# Reading the interface of a minibinder for a CopG family protein

The target is a ribbon-helix-helix protein of the CopG family, from a Candidatus Lokiarchaeota archaeon. The sequence used here may be just one domain of it.

Target sequence: MSSEENKSSNLPRITVSLDFFDETVIKLMAEKMGKSKSEILRNILNDWIITNPDILESKYGIVSVDVRREIQLRNNERKINDDLEQIINFFKRVKSIDIDRLAEKLVMSSKTLMDILDEYGDELEKKGLKLGIEGNLIVKY

The starting binder, 84 residues long: NKIIPLSFTRRANRLFRRLTGRLGKFTRKIFRLAFKAKDPEEGYFALLRLVAENIKDPKIREQLYEGLEEIFEEIMRELEEAAQ

The site lies toward the target's C-terminus. A helix presents Lys111, Met114, Leu117 and the acidic Asp118, Asp122 and Glu125, beside strands and loops running from Leu131 to Tyr141. The binder meets it with an N-terminal loop and its first two helices. Every structure and binding outcome here is computed, and none is measured.

1. The first substitution is I3F, in the binder's N-terminal loop, where Ile3 rests against the target's Gly132, Glu134, Val139 and Tyr141. When binding is examined, the predicted result is a large loss relative to the starting design. Phe3 keeps the other partners but loses Gly132. A compact, branched side chain probably fits this strand surface better than a broad ring.

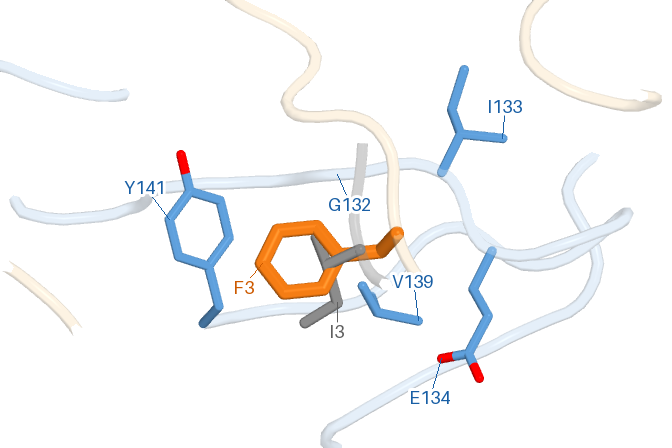
I3F beside target Gly132, Glu134, Val139 and Tyr141, with the old side chain gray, the new one orange and target residues blue. Throughout, dashed lines are the polar contacts of just the one model drawn; the text follows the consensus of the predictions, so the two can differ.

2. N1H changes the binder's first residue, which only grazes the target's Glu134 and Gly135. Basically, the substitution leaves predicted binding where it is. His1 sits more fully against both residues, while binder Phe31 loses touch with target Ile133. Extra contact at the chain's tip seems to buy little, and Asn1 stays.

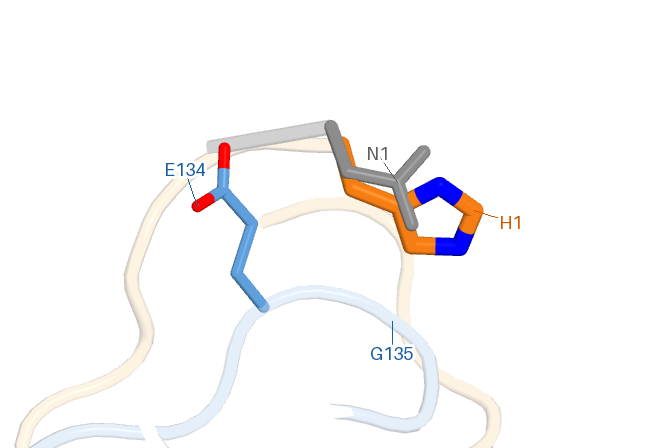
N1H with target Glu134 and Gly135.

3. L6D, R10G and F35E come together. In the binder's first helix, Leu6 nestles against target Leu117 and Leu131 through Ile133, and Arg10 forms salt bridges with target Asp122 and Glu125. In the second, Phe35 touches target Ile99, Ile133, Asn136 and Ile138. The prediction places this variant far below the best design so far, with no reliable binding arrangement. Putting acids on hydrophobic surfaces and removing salt bridges could each be costly.

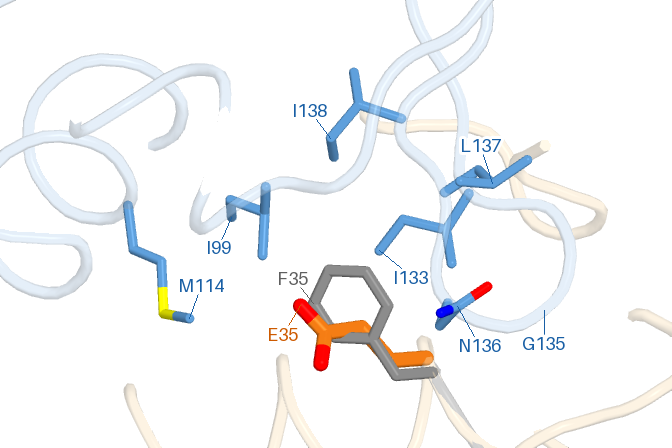
F35E near target Ile99, Ile133 and Ile138, overlaid on the earlier design's pose.

4. Next are S7R, N13H and F31V. Binder Ser7 brushes target Glu125, Asn13 hydrogen-bonds to target Asp118, and Phe31 lies against target Met114 and Ile133. This variant is expected to bind much more weakly than the best design so far. Its position on the target becomes uncertain. Valine may be too short to replace the ring, though either of the other substitutions could also be responsible.

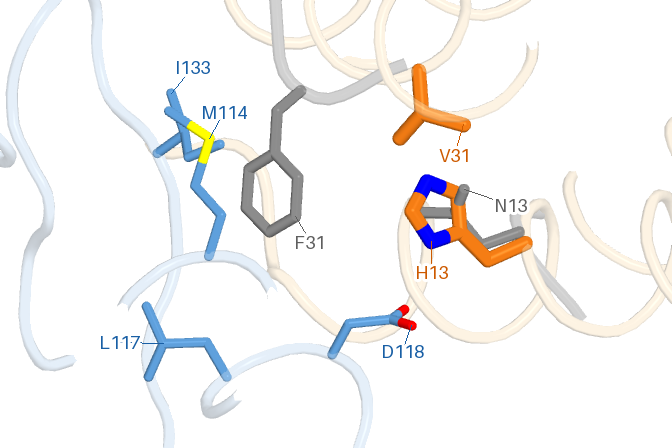
F31V and N13H near target Met114, Asp118 and Ile133, overlaid on the earlier design's pose.

5. R28W replaces an arginine in the binder's second helix that touches target Lys111, positive charge beside positive charge. In the modelled complex, the variant binds about as favorably as the best design so far. Trp28 contacts target Lys111 and Met114, while binder Phe31 loses target Ile133. Removing the like-charge pairing is apparently not enough by itself, and the substitution is dropped.

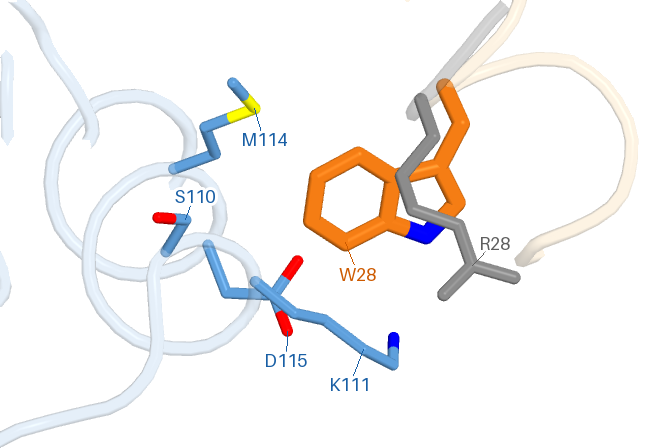
R28W with target Ser110, Lys111, Met114 and Asp115.

6. F31L, A34E and F35L all fall in the binder's second helix. The two rings cover the target's hydrophobic patch around Ile99, Met114, Ile133 and Ile138, and Ala34 skims Ile133. The variant is a much weaker predicted binder than the best design so far. Leu31 holds only target Met114, Leu35 only target Ile133, and Glu34 has no lasting partner. The smaller side chains probably leave the patch underfilled, although the new acid may contribute.

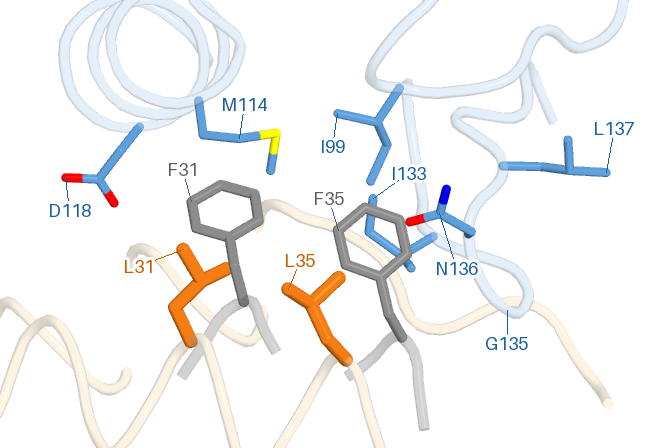
F31L and F35L with target Ile99, Met114 and Ile133.

7. R10L, R14K and F35Q alter two binder arginines that pair with target Asp122, along with the ring beside target Ile99 and Ile138. The computed result is a steep loss of binding relative to the best design so far. No dependable pose emerges. Leucine cannot form Arg10's salt bridges and glutamine is a polar substitute for Phe35, so there is more than one plausible cause.

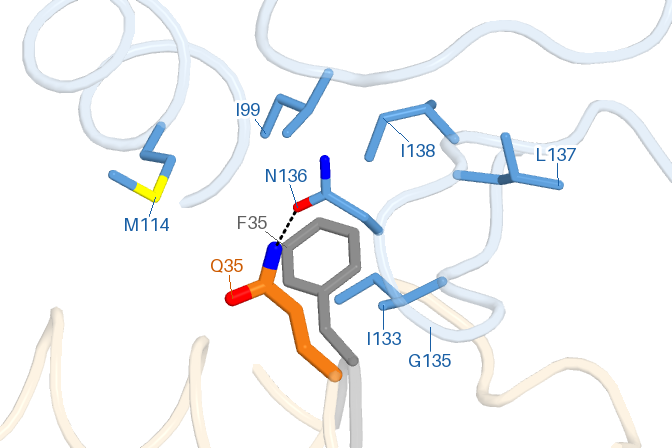
F35Q near target Ile99, Ile133 and Ile138.

8. L6F enlarges the binder leucine that sits against target Leu117, Gly132 and Ile133 and shares a backbone hydrogen bond with target Leu131. The substitution pushes predicted binding downward. Phe6 keeps those contacts and adds target Met114, but binder Asn13 loses its hydrogen bond to target Asp118. The ring may nudge the first helix out of place, so touching more residues need not mean fitting better.

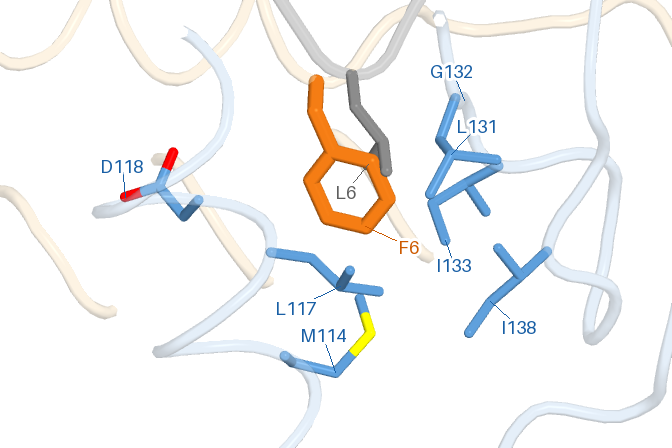
L6F with target Met114, Leu117, Leu131 and Ile133.

9. This variant combines K2R, I4N and R28Y. Binder Lys2 lightly touches target Ile133 and Glu134, Ile4 makes a backbone hydrogen bond with target Ile133, and Arg28 neighbors target Lys111. Modelling ranks it far below the best design so far and cannot place it with confidence. Since position 28 tolerates tryptophan, suspicion falls on the loop, where asparagine may hold the backbone in shape less well than isoleucine.

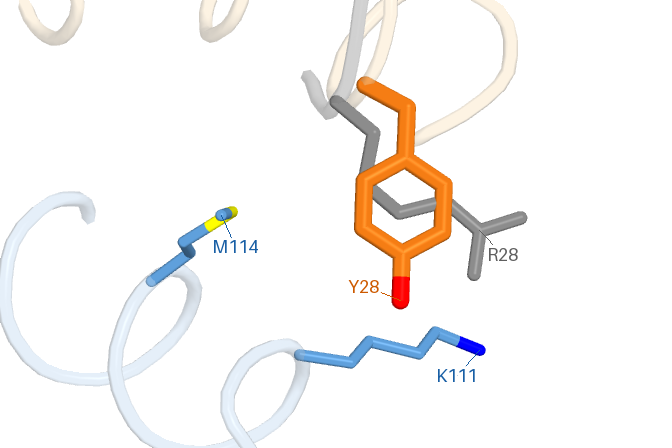
R28Y near target Lys111 and Met114, overlaid on the earlier design's pose.

10. P5D, L6S and F31M change the binder's proline against target Tyr141, its leucine against target Leu117 and Leu131, and its ring against target Met114 and Ile133. Predicted binding is far weaker than for the best design so far. The complex has no trustworthy arrangement. Serine removes most of Leu6's hydrophobic bulk, and losing proline may loosen the loop, but the effects cannot be separated.

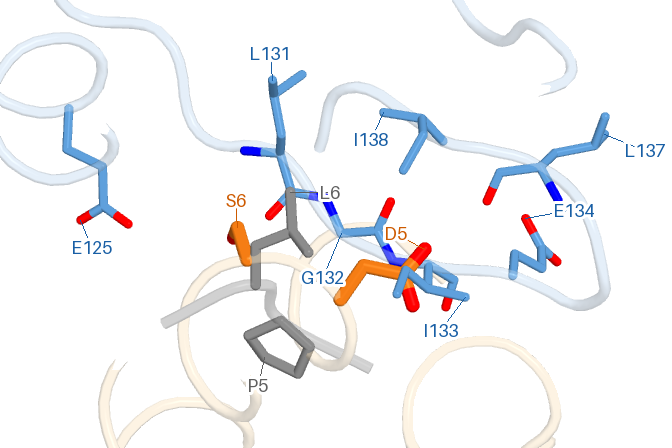
P5D and L6S near target Leu131, Gly132 and Ile133, overlaid on the earlier design's pose.

11. F26Y, R28E and F31Y sit in the binder's second helix. Phe26 has no regular target partner, Arg28 lies by target Lys111, and Phe31 touches target Met114 and Ile133. In the computed complex, the variant binds about as well as the best design so far. Glu28 contacts target Met114, and Tyr31 keeps Met114 while trading Ile133 for a hydrogen bond to target Asp118. Gains and losses may be cancelling, and the set is not kept.

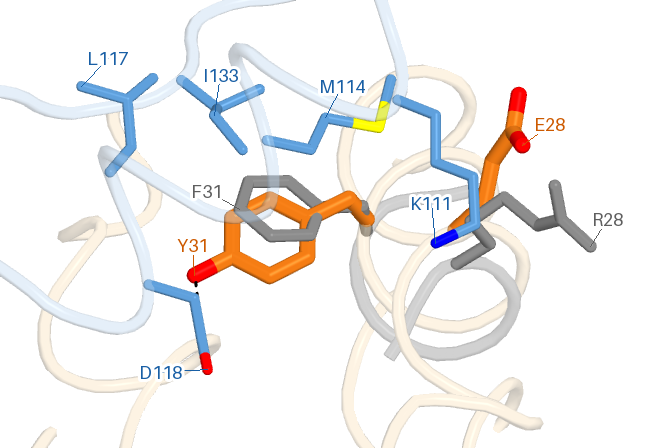
R28E and F31Y with target Lys111, Met114, Asp118 and Ile133.

12. L6M, R17K and F35Y are chemically conservative. They affect binder Leu6 beside target Leu117, Arg17's salt bridge with target Asp118, and Phe35 on the target's Ile99, Ile133 and Ile138. The variant is predicted to be a weaker binder than the best design so far. Met6 keeps the leucine's contacts and adds target Met114, Lys17 has no stable partner, and Tyr35 retains only target Ile133. A hydroxyl may suit that hydrophobic patch poorly, though it is not tested alone.

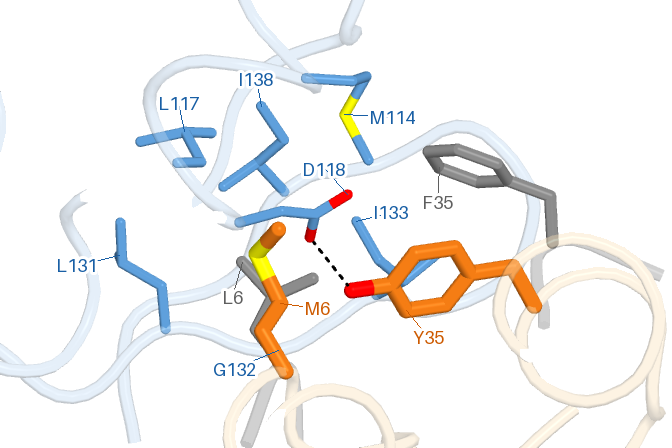
L6M and F35Y with target Met114, Leu117, Ile133 and Ile138.

13. R28E now appears by itself, reversing the binder's charge next to target Lys111. The predicted result is a gain in binding, making this the best design so far. Glu28 rests against target Met114, binder Thr27 also reaches Met114, and binder Leu6 picks up target Ile138. No salt bridge to Lys111 appears. Because neutral tryptophan gave no gain, the benefit may come from a negative charge in that lysine's general vicinity, or from better seating of the helix.

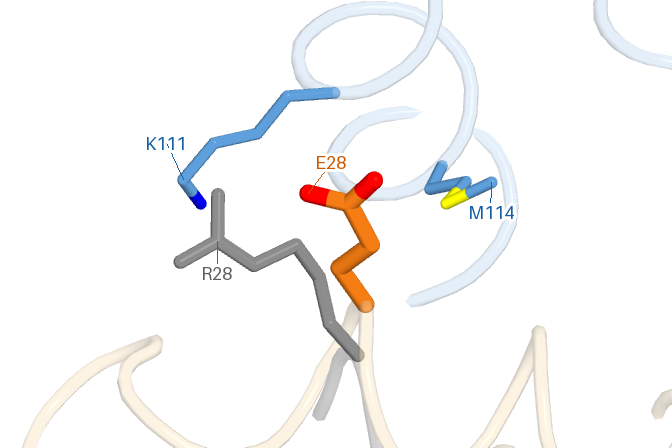
R28E with target Lys111 and Met114.

14. With Glu28 carried forward, L33A, D39N and E41R change binder residues in the second helix, the following loop and the third helix, none in steady contact with the target. Together they move predicted binding essentially nowhere. The new side chains find no partners either, which probably explains the indifference. They are not retained.

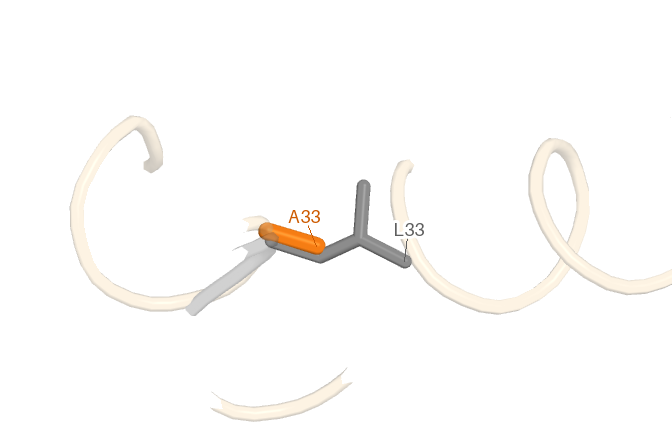
L33A, with no target residue close enough to draw.

15. R17E, F26Y and T27V follow. Binder Arg17 forms a salt bridge with target Asp118, Phe26 makes no sustained target contact, and Thr27 touches target Met114 and Asp118. The calculation places this variant above the best design so far, and all three substitutions carry forward. Val27 keeps threonine's partners, Tyr26 still has none, and Glu17 puts a like charge near Asp118, which now forms a salt bridge and a backbone hydrogen bond with binder Arg14. That pairing, or valine's nonpolar surface against Met114, may outweigh the repulsion, but no single substitution can take the credit.

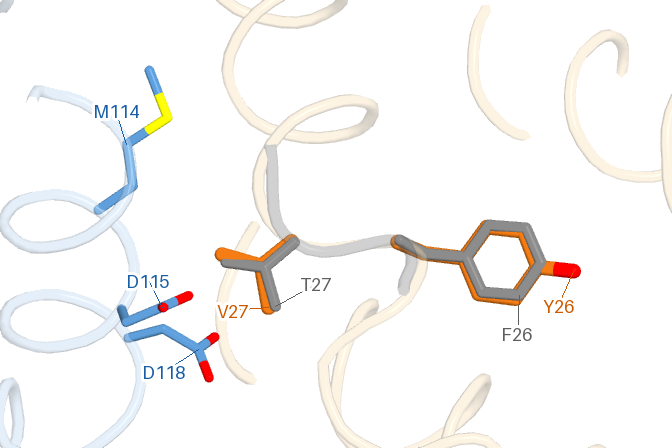
F26Y and T27V with target Met114, Asp115 and Asp118.

16. R14Y replaces the binder arginine now engaged with target Asp118. The variant is expected to bind on par with the best design so far. Tyr14 hydrogen-bonds to target Asp66, while binder Glu17 and Arg18 form salt bridges with target Arg69 and Glu57. These partners lie outside the original site, suggesting a different pose, so the tie says little about whether the original one can spare Arg14. The arginine stays.

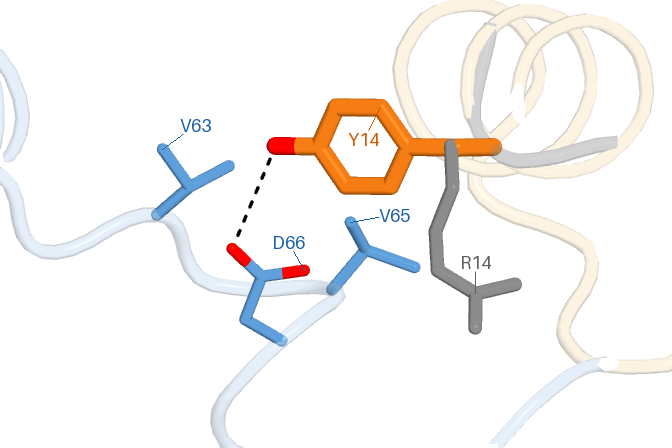
R14Y near target Val63, Val65 and Asp66, with the old binder overlaid on the new pose.

17. S7M lengthens a small residue in the binder's first helix that makes only glancing contact with target Glu125. In the model, the variant binds far less favorably than the best design so far and has no well-defined pose. Serine's slight contact does not explain so large a drop. Space may be tight here, or serine may stabilize the start of the helix; either would fit the earlier variant containing S7R.

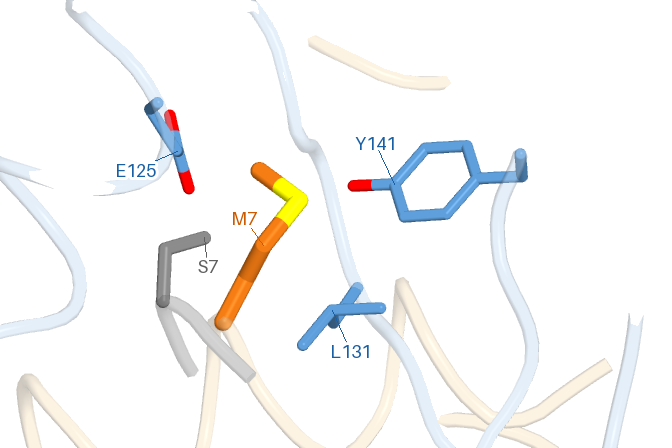
S7M near target Glu125, Leu131 and Tyr141, overlaid on the earlier design's pose.

18. N1T, I3L and I4W rework the binder's loop, where Asn1 touches target Gly135, Ile3 lies across target Gly132, Glu134, Val139 and Tyr141, and Ile4 bonds to the backbone of target Ile133. The variant is a far weaker predicted binder than the best design so far, and its placement is unresolved. Both isoleucines branch close to the backbone, which favors an extended chain, so replacing them may disrupt pairing with the target's strand.

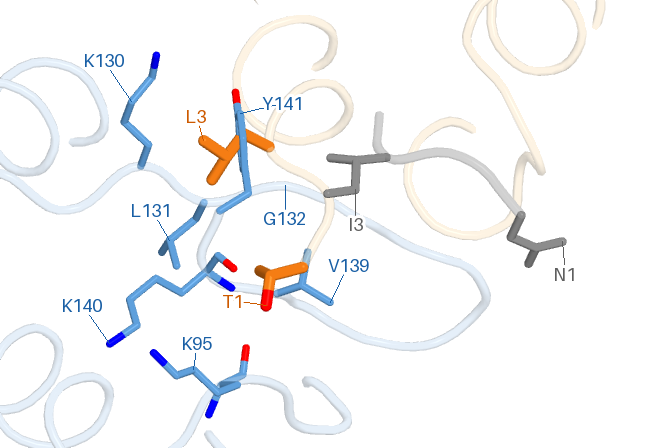
N1T and I3L near target Gly132, Val139 and Tyr141, overlaid on the earlier design's pose.

The best design overall is variant 15, carrying R17E, F26Y, T27V and R28E. It is predicted to bind better than the start, with a confidently modelled interface.

Final sequence: NKIIPLSFTRRANRLFERLTGRLGKYVEKIFRLAFKAKDPEEGYFALLRLVAENIKDPKIREQLYEGLEEIFEEIMRELEEAAQ

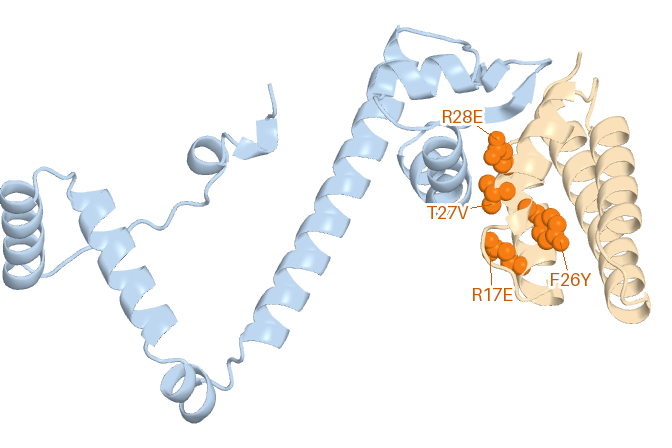
The final complex, with the target pale blue, the binder pale orange and the side chains that differ from the start as orange spheres.

## What this target wants from a binder

Along the target's strand, the predictions favor an extended binder loop with Ile3 against Gly132 and Val139, and backbone hydrogen bonds from binder Ile4 and Leu6 to target Ile133 and Leu131. They prefer leucine at binder position 6 and little serine at 7. Avoid rings at 3 and 6, and long side chains at 7.

On the target's hydrophobic patch of Ile99, Met114, Ile133 and Ile138, they favor keeping binder Phe31 and Phe35. Variants with smaller or strongly polar residues there all fare poorly in the models, though always alongside other substitutions.

For the target's acidic Asp118, Asp122 and Glu125, the favored design supplies Arg10, Asn13 and Arg14, and its Arg32 pairs with target Asp100. Near target Lys111, the predictions prefer glutamate to arginine at binder position 28, the only substitution to improve computed binding on its own. Glu17, Tyr26 and Val27 are supported only as a set.